# Mutating an antibody Fv against an archaeal winged helix-turn-helix regulator

The target was an archaeal winged helix-turn-helix transcriptional regulator: MGDDGGVGIDVLRVSQLLTDEYSIKILVATVRQPKSAQDIANKFGIPIAATYRRIKDLEAAGLIVCQERRLSQQGKRVSYYLSMLKNAYVFFEDGSLRVKFQLKTGGADRFGDDWHEVQLDPSKGDDKDREDK

The starting binder was an antibody Fv: VH: EVQLVQSGAEVKKPGESLKISCKGSGYISILPFDGWVRQMPGKGLEWMGDIYLFVSLTYYSEKFKVQVTISADKSISTAYLQWSSLKASDTAMYYCARSNYDDDNLLEYWGQGTLVTVSS VL: DIVMTQTPLSLSVTPGQPASISCRSSQSLQGSFGEILLHWYLQKPGQSPQLLIYEASNRAEGVPDRFSGSGSGTDFTLKISRVEAEDVGVYYCMQSLGDTSTFGQGTKVEIK

Structure prediction before any mutation:
Amino acid sequence: MGDDGGVGIDVLRVSQLLTDEYSIKILVATVRQPKSAQDIANKFGIPIAATYRRIKDLEAAGLIVCQERRLSQQGKRVSYYLSMLKNAYVFFEDGSLRVKFQLKTGGADRFGDDWHEVQLDPSKGDDKDREDK
Amino acid sequence: EVQLVQSGAEVKKPGESLKISCKGSGYISILPFDGWVRQMPGKGLEWMGDIYLFVSLTYYSEKFKVQVTISADKSISTAYLQWSSLKASDTAMYYCARSNYDDDNLLEYWGQGTLVTVSS
Amino acid sequence: DIVMTQTPLSLSVTPGQPASISCRSSQSLQGSFGEILLHWYLQKPGQSPQLLIYEASNRAEGVPDRFSGSGSGTDFTLKISRVEAEDVGVYYCMQSLGDTSTFGQGTKVEIK
């Protein structure tokens, strides 16, 4: 069992997020400019509770970051999120789900492409219908 | 390898409606979008707007926001540009373009163009 | 909207000589991760536009290394080290910052 379950990349979690409609909408909505959860929910038709929960999951997976926090008119600190996802592809080949994605690593002095590839065993993907409360 | 194929040239009269299409093939990112660019005869390129096909999220130039509708059918990787009532000033070449990157409107792959002629 | 201004609007070049095209934006095009959201396109006569340079300085696939881009902030330059006959056409800069994009007016490059 080569399970590396304590490492920062959760293959199953990434796969679920990249195929989840709300998660993809959040990533697309925050690609160009940082946006708050309320901005995303109001503008893009995503329920606010689902938006907060997806952002938490995306943040834990490293797919979105809190870029800045601003004070609202009511004096509350509001987090603004920016997608780390530069590009992504999902393939179903030879009975396997393959995910290939590219992250925004920033910096003019970074080398190389930040492409990552994750291959999923369909027999291990049986928790994709799980609903969180 | 990515190819964008646009619907054929159109000759229309003022007041008629029109919907032109752009179908993509090849690898499709889960973040694909289709941008629309107008080029009037003898003029430069004008960005009209775009759509992220997977989620049907649209962005419009203020100039075109009320003049056209951008839509998509993700099941066939096709984006659409639509007018409800054409004017002679809509005579132009219309390009679609697509990106492999999430940088919005990095127009990497281009369709062949659809010539729209609006005259009496 | 961000205004993009190109100079010159027309350029006549002897084959084998360099060419330089300037593009200026009405505000900084630097994104949140330091990327520069400025791109260059070429439209050859009778053809669809094609991507030449993305993010100010990166050549698109298949673009010859005689094309180079530079600049930051609001000032950007496209250089062709040695103009060839196949380089004839109209060159456009484009910004992709924010929710809208804009093209420059275009620079027509002709062979003298």
């Amino acid at each position: 069992m080569g399970d590396d379950g304590g490492v920062g990349i959760d293959v199953l979690r990434v796969s679920q997020l990249l195929t989840d409609e709300y998660s993809i909408k959040i990533l697309v909505a925050t690609v160009r400019q940082p946006k708050s959860a309320q901005d995303i929910a109001n503008k893009f038709g995503i329920p606010i509770a689902a938006t907060y929960r997806r952002i938490k999951d995306l943040e834990a997976a490293g797919l979105i970051v809190c870029q800045e926090r601003r004070l609202s008119q009511q004096g509350k600190r509001v987090s603004y999120y920016l997608s780390m996802l530069k590009n992504a592809y999902v393939f179903f080949e030879d009975g396997s789900l393959r995910v290939k994605f590219q992250l925004k690593t920033g910096g003019a002095d970074r080398f190389g492409d930040d492409w990552h590839e994750v291959q999923l065993d369909p027999s291990k993907g049986d928790d994709k219908d799980r609903e969180d409360k | 390898e990515v190819q964008l194929v646009q619907s054929g040239a159109e000759v229309k009269k003022p007041g008629e409606s029109l919907k032109i299409s752009c179908k993509g093939s090849g690898y499709i990112s889960i973040l694909p979008f289709d941008g629309w660019v107008r080029q009037m005869p003898g003029k430069g390129l004008e960005w009209m707007g775009d759509i992220y096909l997977f989620v049907s999220l649209t962005y419009y130039s203020e100039k075109f926001k009320v003049q056209v509708t951008i839509s998509a059918d993700k099941s066939i990787s096709t984006a659409y540009l639509q007018w409800s009532s054409l004017k002679a000033s809509d005579t132009a070449m219309y390009y679609c373009a697509r990106s492999n990157y999430d940088d919005d409107n990095l127009l990497e792959y281009w369709g062949q163009g659809t010539l729209v002629t609006v005259s009496s | 909207d961000i205004v993009m201004t190109q100079t010159p609007l027309s350029l006549s070049v002897t084959p084998g000589q360099p060419a330089s095209i300037s593009c200026r934006s009405s505000q900084s095009l630097q994104g949140s991760f330091g990327e520069i959201l400025l791109h260059w396109y070429l439209q050859k006569p009778g053809q669809s536009p094609q991507l030449l340079i993305y993010e100010a300085s990166n050549r698109a696939e298949g673009v010859p290394d005689r094309f180079s881009g530079s600049g930051s902030g609001t000032d950007f330059t496209l250089k062709i080290s040695r103009v060839e006959a196949e380089d004839v056409g109209v060159y456009y800069c484009m910004q992709s910052l924010g929710d809208t994009s804009t093209f420059g007016q275009g620079t027509k490059v002709e062979i003298k």

Residues are numbered sequentially along each chain, and binder residues are marked heavy-chain or light-chain. The site on the target comprised a helical surface (Ile24, Lys25, Val28, Lys43, Phe44), a basic loop (Val31 to Lys35) and a mostly extended stretch from Leu82 to Phe91. Each mutant was made from and compared with the best design so far, called the reference. All structures and binding effects were computed, not measured.

## Mutant 1

Three heavy-chain mutations came together: serine 29 to glycine, asparagine 100 to histidine and aspartate 104 to asparagine. Modelled with the target, this mutant appeared a far stronger binder and became the reference. Positions 29 and 100 gave up hydrogen bonds to target Asn87, and position 104 remained peripheral. Elsewhere, heavy-chain Leu31 reached target Val31, and light-chain Asp99 hydrogen-bonded to target Gln33. The binder may have settled differently, but no single mutation could be credited.

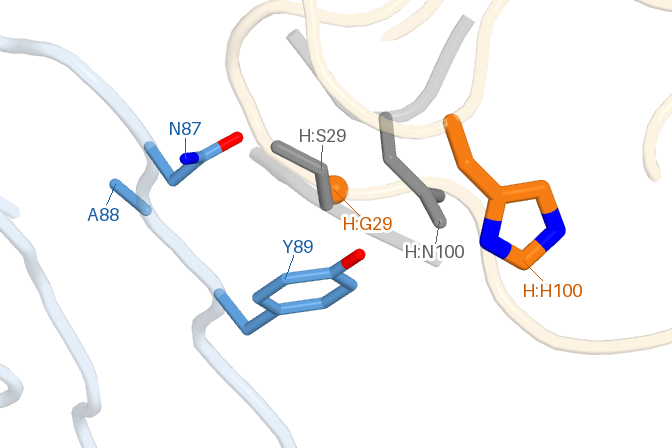
Heavy-chain serine 29 to glycine and asparagine 100 to histidine, with old side chains gray, new ones orange, and target Asn87, Ala88 and Tyr89 blue. Here and below, any dashes link polar atoms that lie close in one sampled model; the text counts only contacts that most of the models share.

## Mutant 2

According to the prediction, changing heavy-chain tyrosine 27 to leucine left binding about the same. This CDR-H1 ring had rested against target Tyr89 and Phe91, whereas leucine made no lasting contact. The aromatic packing therefore seemed dispensable, although tyrosine was retained.

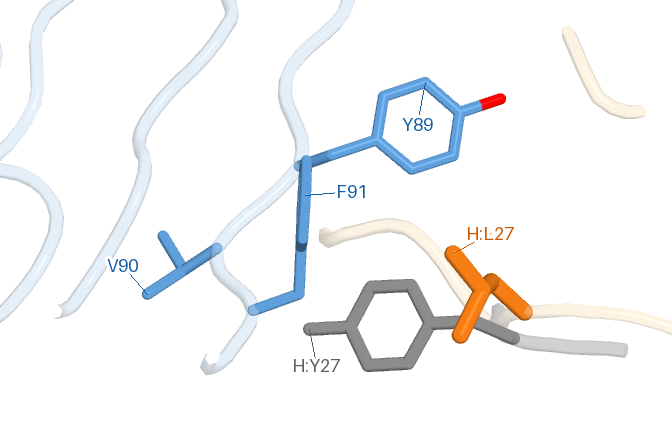
Heavy-chain tyrosine 27 to leucine, with target Tyr89, Val90 and Phe91.

## Mutant 3

Relative to the reference, heavy-chain aspartate 103 to asparagine was predicted to bind far worse. In CDR-H3, the aspartate had formed a salt bridge with target Arg110. The neutral amide stayed against target Lys86 and hydrogen-bonded to the backbone of Leu85, but lost the bridge. Negative charge probably suited this basic patch.

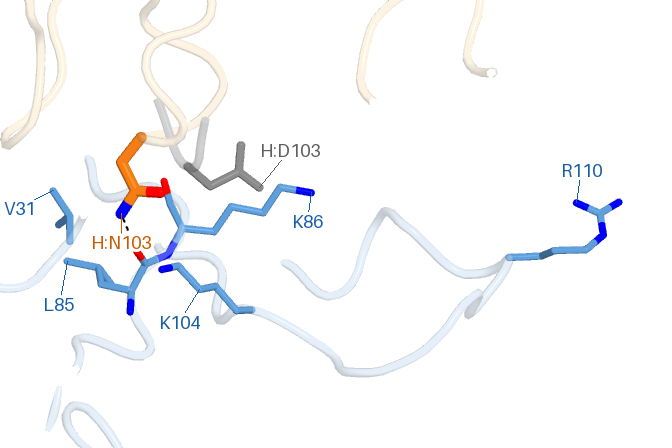
Heavy-chain aspartate 103 to asparagine, with target Leu85, Lys86 and Arg110.

## Mutant 4

After mutation of heavy-chain asparagine 105 to lysine, the binder was expected to hold the target far more loosely. This CDR-H3 asparagine had lain against target Arg32. Repulsion between positive charges was a plausible cause, but the mutant could not be placed reliably on the target.

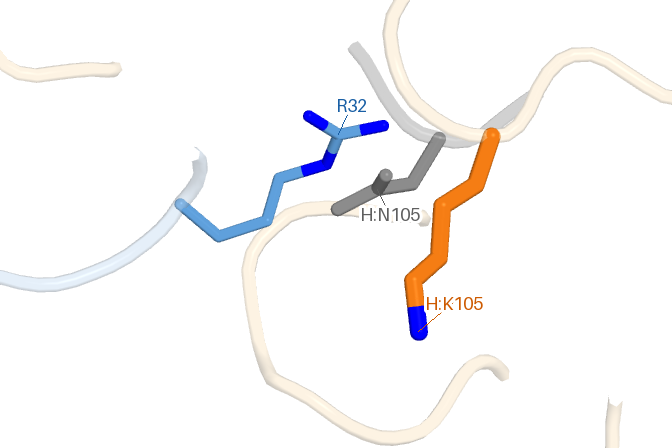
Heavy-chain asparagine 105 to lysine, with target Arg32.

## Mutant 5

With heavy-chain proline 32 to isoleucine included, the binder was predicted to outbind the reference, and it took over that role. Neither residue touched the target consistently, so contacts did not explain the gain. Proline restricts the backbone, and its removal may have let CDR-H1 adopt a more suitable shape.

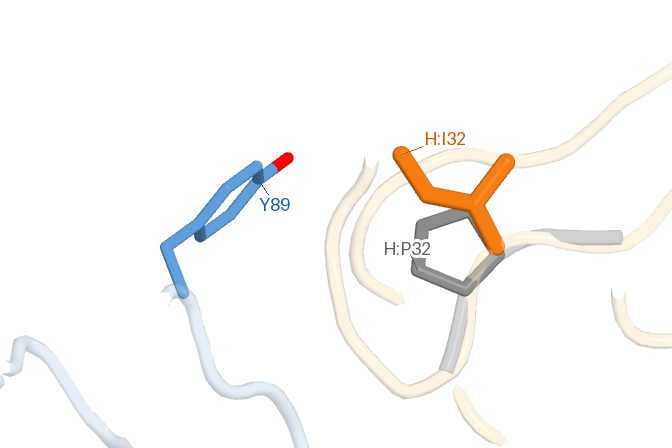
Heavy-chain proline 32 to isoleucine, with target Tyr89.

## Mutant 6

Heavy-chain asparagine 105 to lysine, modelled again in the new reference, appeared to give a weaker binder. Lysine still lay against target Arg32 but lost asparagine's hydrogen bond to it. That arginine also lost its contacts with heavy-chain Asp50 and Tyr52 and light-chain Asp99, while gaining a backbone hydrogen bond from light-chain Ser96. The added positive charge probably unsettled this network.

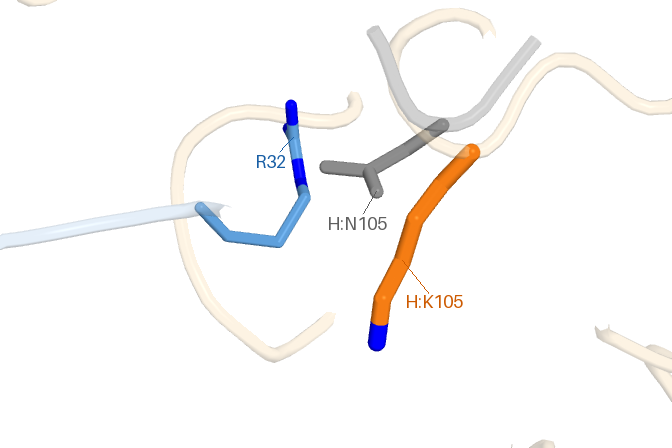
Heavy-chain asparagine 105 to lysine, beside target Arg32.

## Mutant 7

By the prediction, heavy-chain tyrosine 52 to threonine bound worse than the reference. The CDR-H2 ring had spanned target Val28, Val31 and Arg32, but threonine reached only Val28. New contacts, of heavy-chain Phe33 with target Arg32 and heavy-chain Tyr59 with target Lys43, apparently did not compensate.

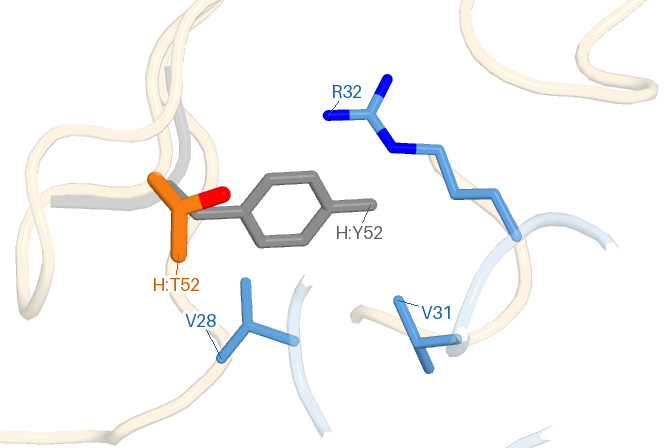
Heavy-chain tyrosine 52 to threonine, with target Val28, Val31 and Arg32.

## Mutant 8

Compared with the reference, heavy-chain tyrosine 59 to tryptophan was computed to bind worse. The larger CDR-H2 ring lay against target Arg32, Lys35 and Lys43 but lacked tyrosine's hydrogen bond to Lys35. Packing on target Phe44 and Phe91 and a hydrogen bond to Gln33 were lost elsewhere, suggesting that the bulk disturbed the wider fit.

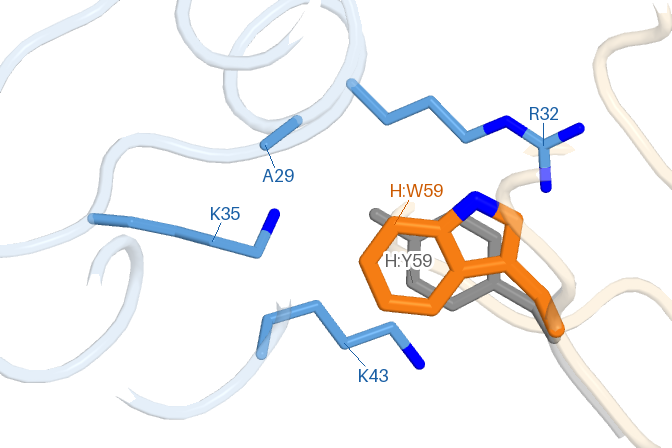
Heavy-chain tyrosine 59 to tryptophan, with target Arg32, Lys35 and Lys43.

## Mutant 9

After light-chain serine 32 was changed to proline, the predicted grip was about as tight as before. Serine in CDR-L1 had only grazed target Gln67 and Leu82, while proline settled against Leu82. This small hydrophobic contact seemed to add little, and the mutation was not kept.

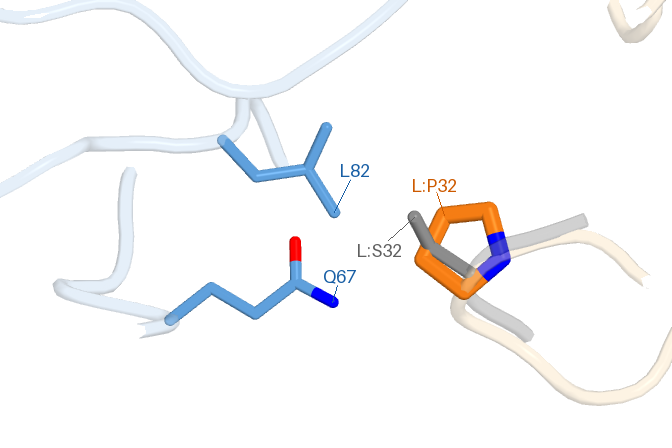
Light-chain serine 32 to proline, with target Gln67 and Leu82.

## Mutant 10

Carrying light-chain aspartate 99 to tyrosine, the binder was expected to fall far short of the reference. This CDR-L3 aspartate had held the target's basic loop through a backbone hydrogen bond to Arg32, a hydrogen bond to Gln33 and a salt bridge with Lys35. No dependable complex emerged for the mutant, but a bulky, neutral ring presumably could not replace the carboxylate.

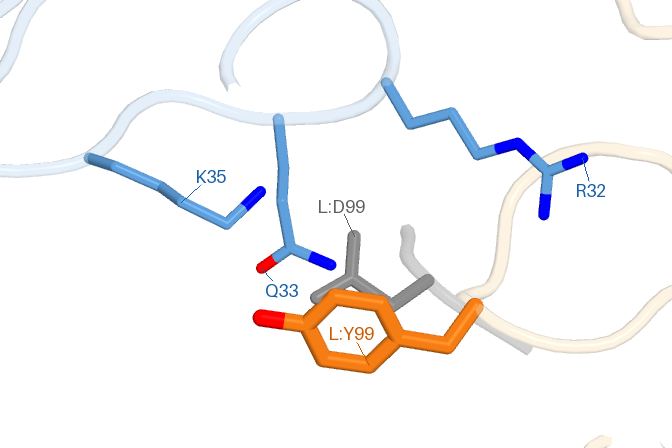
Light-chain aspartate 99 to tyrosine, with target Arg32, Gln33 and Lys35.

## Mutant 11

The heavy-chain glutamate 108 to alanine mutant, modelled in complex, seemed a stronger binder and became the reference. Neither side chain kept contact with the target, so the effect was probably indirect, perhaps through the shape of CDR-H3. New backbone-mediated hydrogen bonds joined heavy-chain Tyr101 and Asn104 to target Tyr89 and Lys86, respectively, and heavy-chain Asp50 packed against target Arg32.

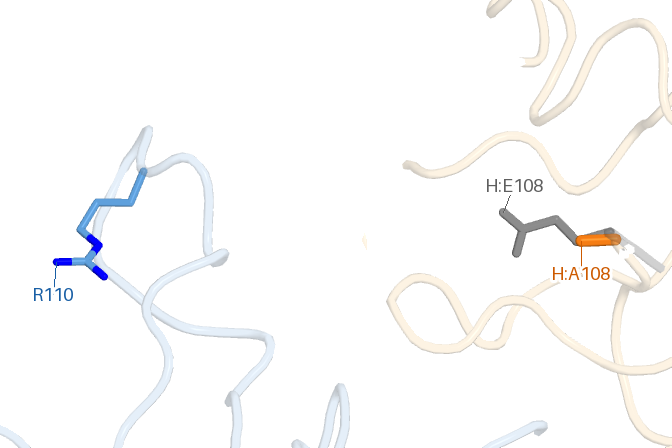
Heavy-chain glutamate 108 to alanine, with target Arg110.

## Mutant 12

According to the prediction, heavy-chain tyrosine 52 to serine weakened binding. Tyrosine had covered target Val28, Val31 and Arg32 and hydrogen-bonded to the arginine, whereas serine merely brushed Val28. Hydrogen bonds to target Lys43 and Tyr89 also disappeared. As with threonine, a small hydroxyl-bearing residue seemed unable to match the ring's reach.

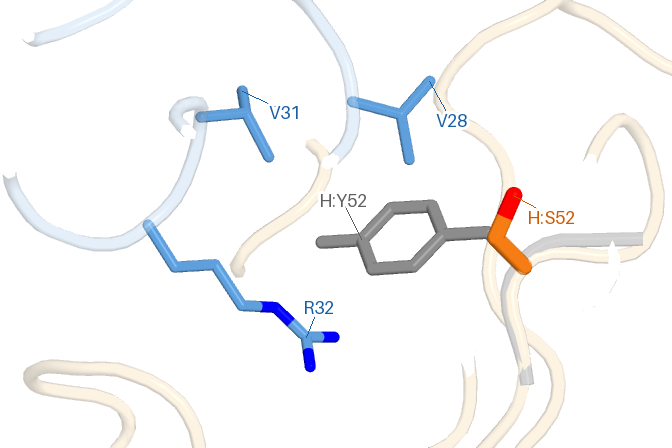
Heavy-chain tyrosine 52 to serine, with target Val28, Val31 and Arg32.

## Mutant 13

Relative to the reference, heavy-chain tyrosine 27 to methionine was predicted to bind about equally and was not kept. Methionine preserved the packing against target Tyr89 and Phe91 but lost a hydrogen bond to the backbone of Val90. Together with the leucine mutant, this suggested a tolerant position.

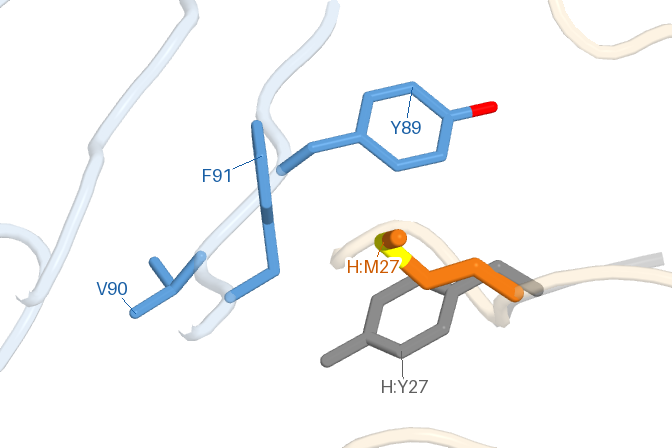
Heavy-chain tyrosine 27 to methionine, with target Tyr89, Val90 and Phe91.

## Mutant 14

After heavy-chain isoleucine 32 to tryptophan, heavy-chain aspartate 102 to tyrosine and light-chain aspartate 99 to glutamate, the binder was expected to hold on more loosely. The new rings met target Tyr89 and Trp115, respectively. Glutamate kept the salt bridge with target Lys35 but lost the hydrogen bond to Gln33, and heavy-chain Thr58 lost its bond to target Lys43. The longer acid may have fitted less well, though its effect was not isolated.

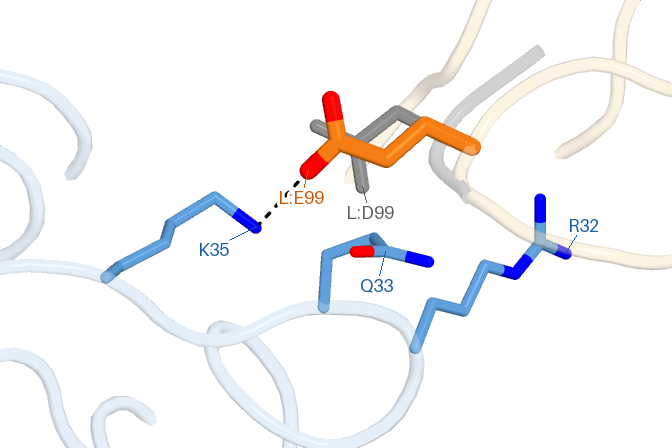
Light-chain aspartate 99 to glutamate, with target Arg32, Gln33 and Lys35.

## Mutant 15

With heavy-chain valine 55 to methionine, heavy-chain tyrosine 59 to tryptophan and light-chain aspartate 99 to phenylalanine, the binder was predicted to underperform the reference greatly. The valine had nestled among target Lys25, Val28 and Phe44, and the other two residues had both bonded to target Lys35. Removing both polar partners may have contributed, but the mutant's placement was uncertain and the mutations could not be separated.

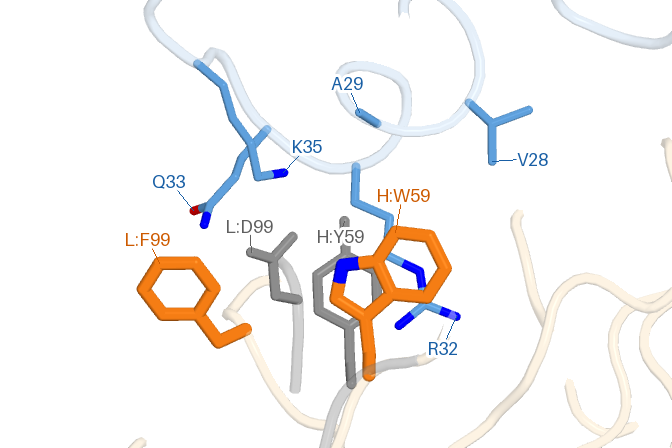
Light-chain aspartate 99 to phenylalanine and heavy-chain tyrosine 59 to tryptophan, laid onto the reference's pose, with target Arg32, Gln33 and Lys35.

## Mutant 16

The light-chain serine 32 to tyrosine mutant, modelled with the target, seemed no different as a binder and was not kept. It traded a hydrogen bond to target Gln67 for packing against Pro34, Gln67 and Leu82. As with proline, extra packing here brought no evident advantage.

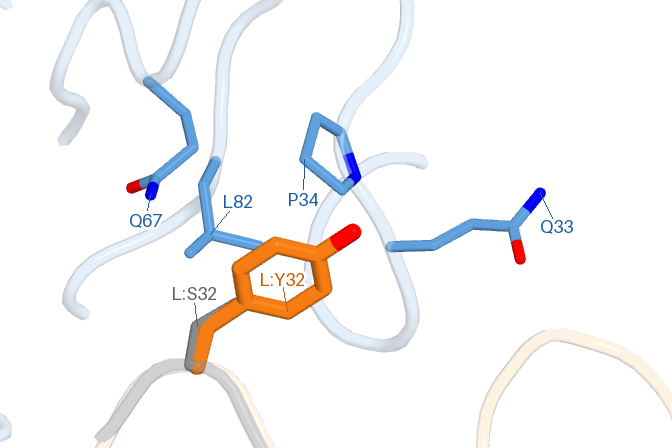
Light-chain serine 32 to tyrosine, with target Pro34, Gln67 and Leu82.

## Mutant 17

This mutant combined heavy-chain tyrosine 52 to tryptophan, heavy-chain asparagine 104 to threonine and light-chain aspartate 99 to tyrosine. By the prediction, it bound far worse. The replaced residues had hydrogen-bonded to target Arg32, Gln33, Lys86 and Asn87, and the new complex was too uncertain to interpret. The light-chain mutation had been very damaging alone in mutant 10 and might have sufficed here.

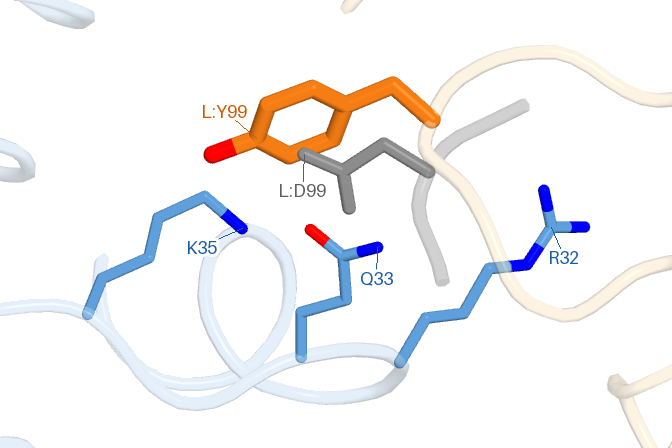
Light-chain aspartate 99 to tyrosine, beside target Arg32, Gln33 and Lys35.

## What the target wanted from a binder

The best design was mutant 11, predicted to bind far better than the start through a confidently modelled interface. It carried heavy-chain Gly29, Ile32, His100, Asn104 and Ala108.

Its sequence was: VH: EVQLVQSGAEVKKPGESLKISCKGSGYIGILIFDGWVRQMPGKGLEWMGDIYLFVSLTYYSEKFKVQVTISADKSISTAYLQWSSLKASDTAMYYCARSHYDDNNLLAYWGQGTLVTVSS VL: DIVMTQTPLSLSVTPGQPASISCRSSQSLQGSFGEILLHWYLQKPGQSPQLLIYEASNRAEGVPDRFSGSGSGTDFTLKISRVEAEDVGVYYCMQSLGDTSTFGQGTKVEIK

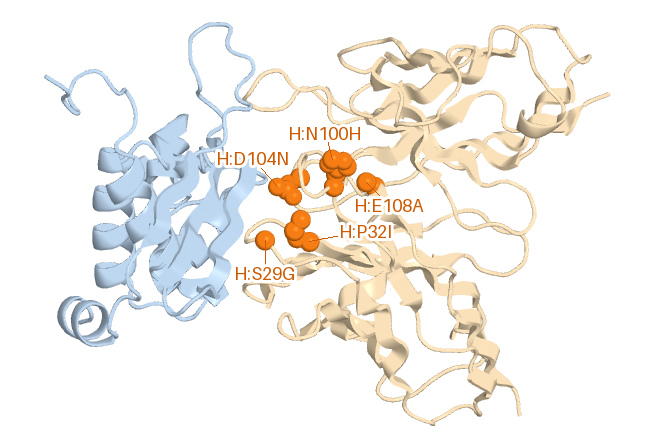
The final complex, with the target pale blue, the binder pale orange and side chains that differ from the start as orange spheres.

The predictions favored acidic and hydrogen-bonding partners for the target's basic loop: light-chain Asp99 for Gln33 and Lys35, heavy-chain Tyr59 for Lys35, and heavy-chain Asp50 for Arg32. They also favored the broad ring of heavy-chain Tyr52 across target Val28, Val31 and Arg32. Aspartate was preferred to asparagine at heavy-chain 103, although its salt bridge was absent from the final model. Heavy-chain Ile30, Leu31, Phe54, Val55 and Leu57 gave the helical surface a hydrophobic cover, and light-chain Phe33 covered target Leu82 and Met84, but none was tested alone.

Heavy-chain 27 and light-chain 32 tolerated the replacements tried, while isoleucine at heavy-chain 32 and alanine at heavy-chain 108 improved predicted binding with little or no direct contact. The changes to avoid were lysine at heavy-chain 105, a small residue at heavy-chain 52, tryptophan at heavy-chain 59 and an aromatic ring in place of light-chain Asp99.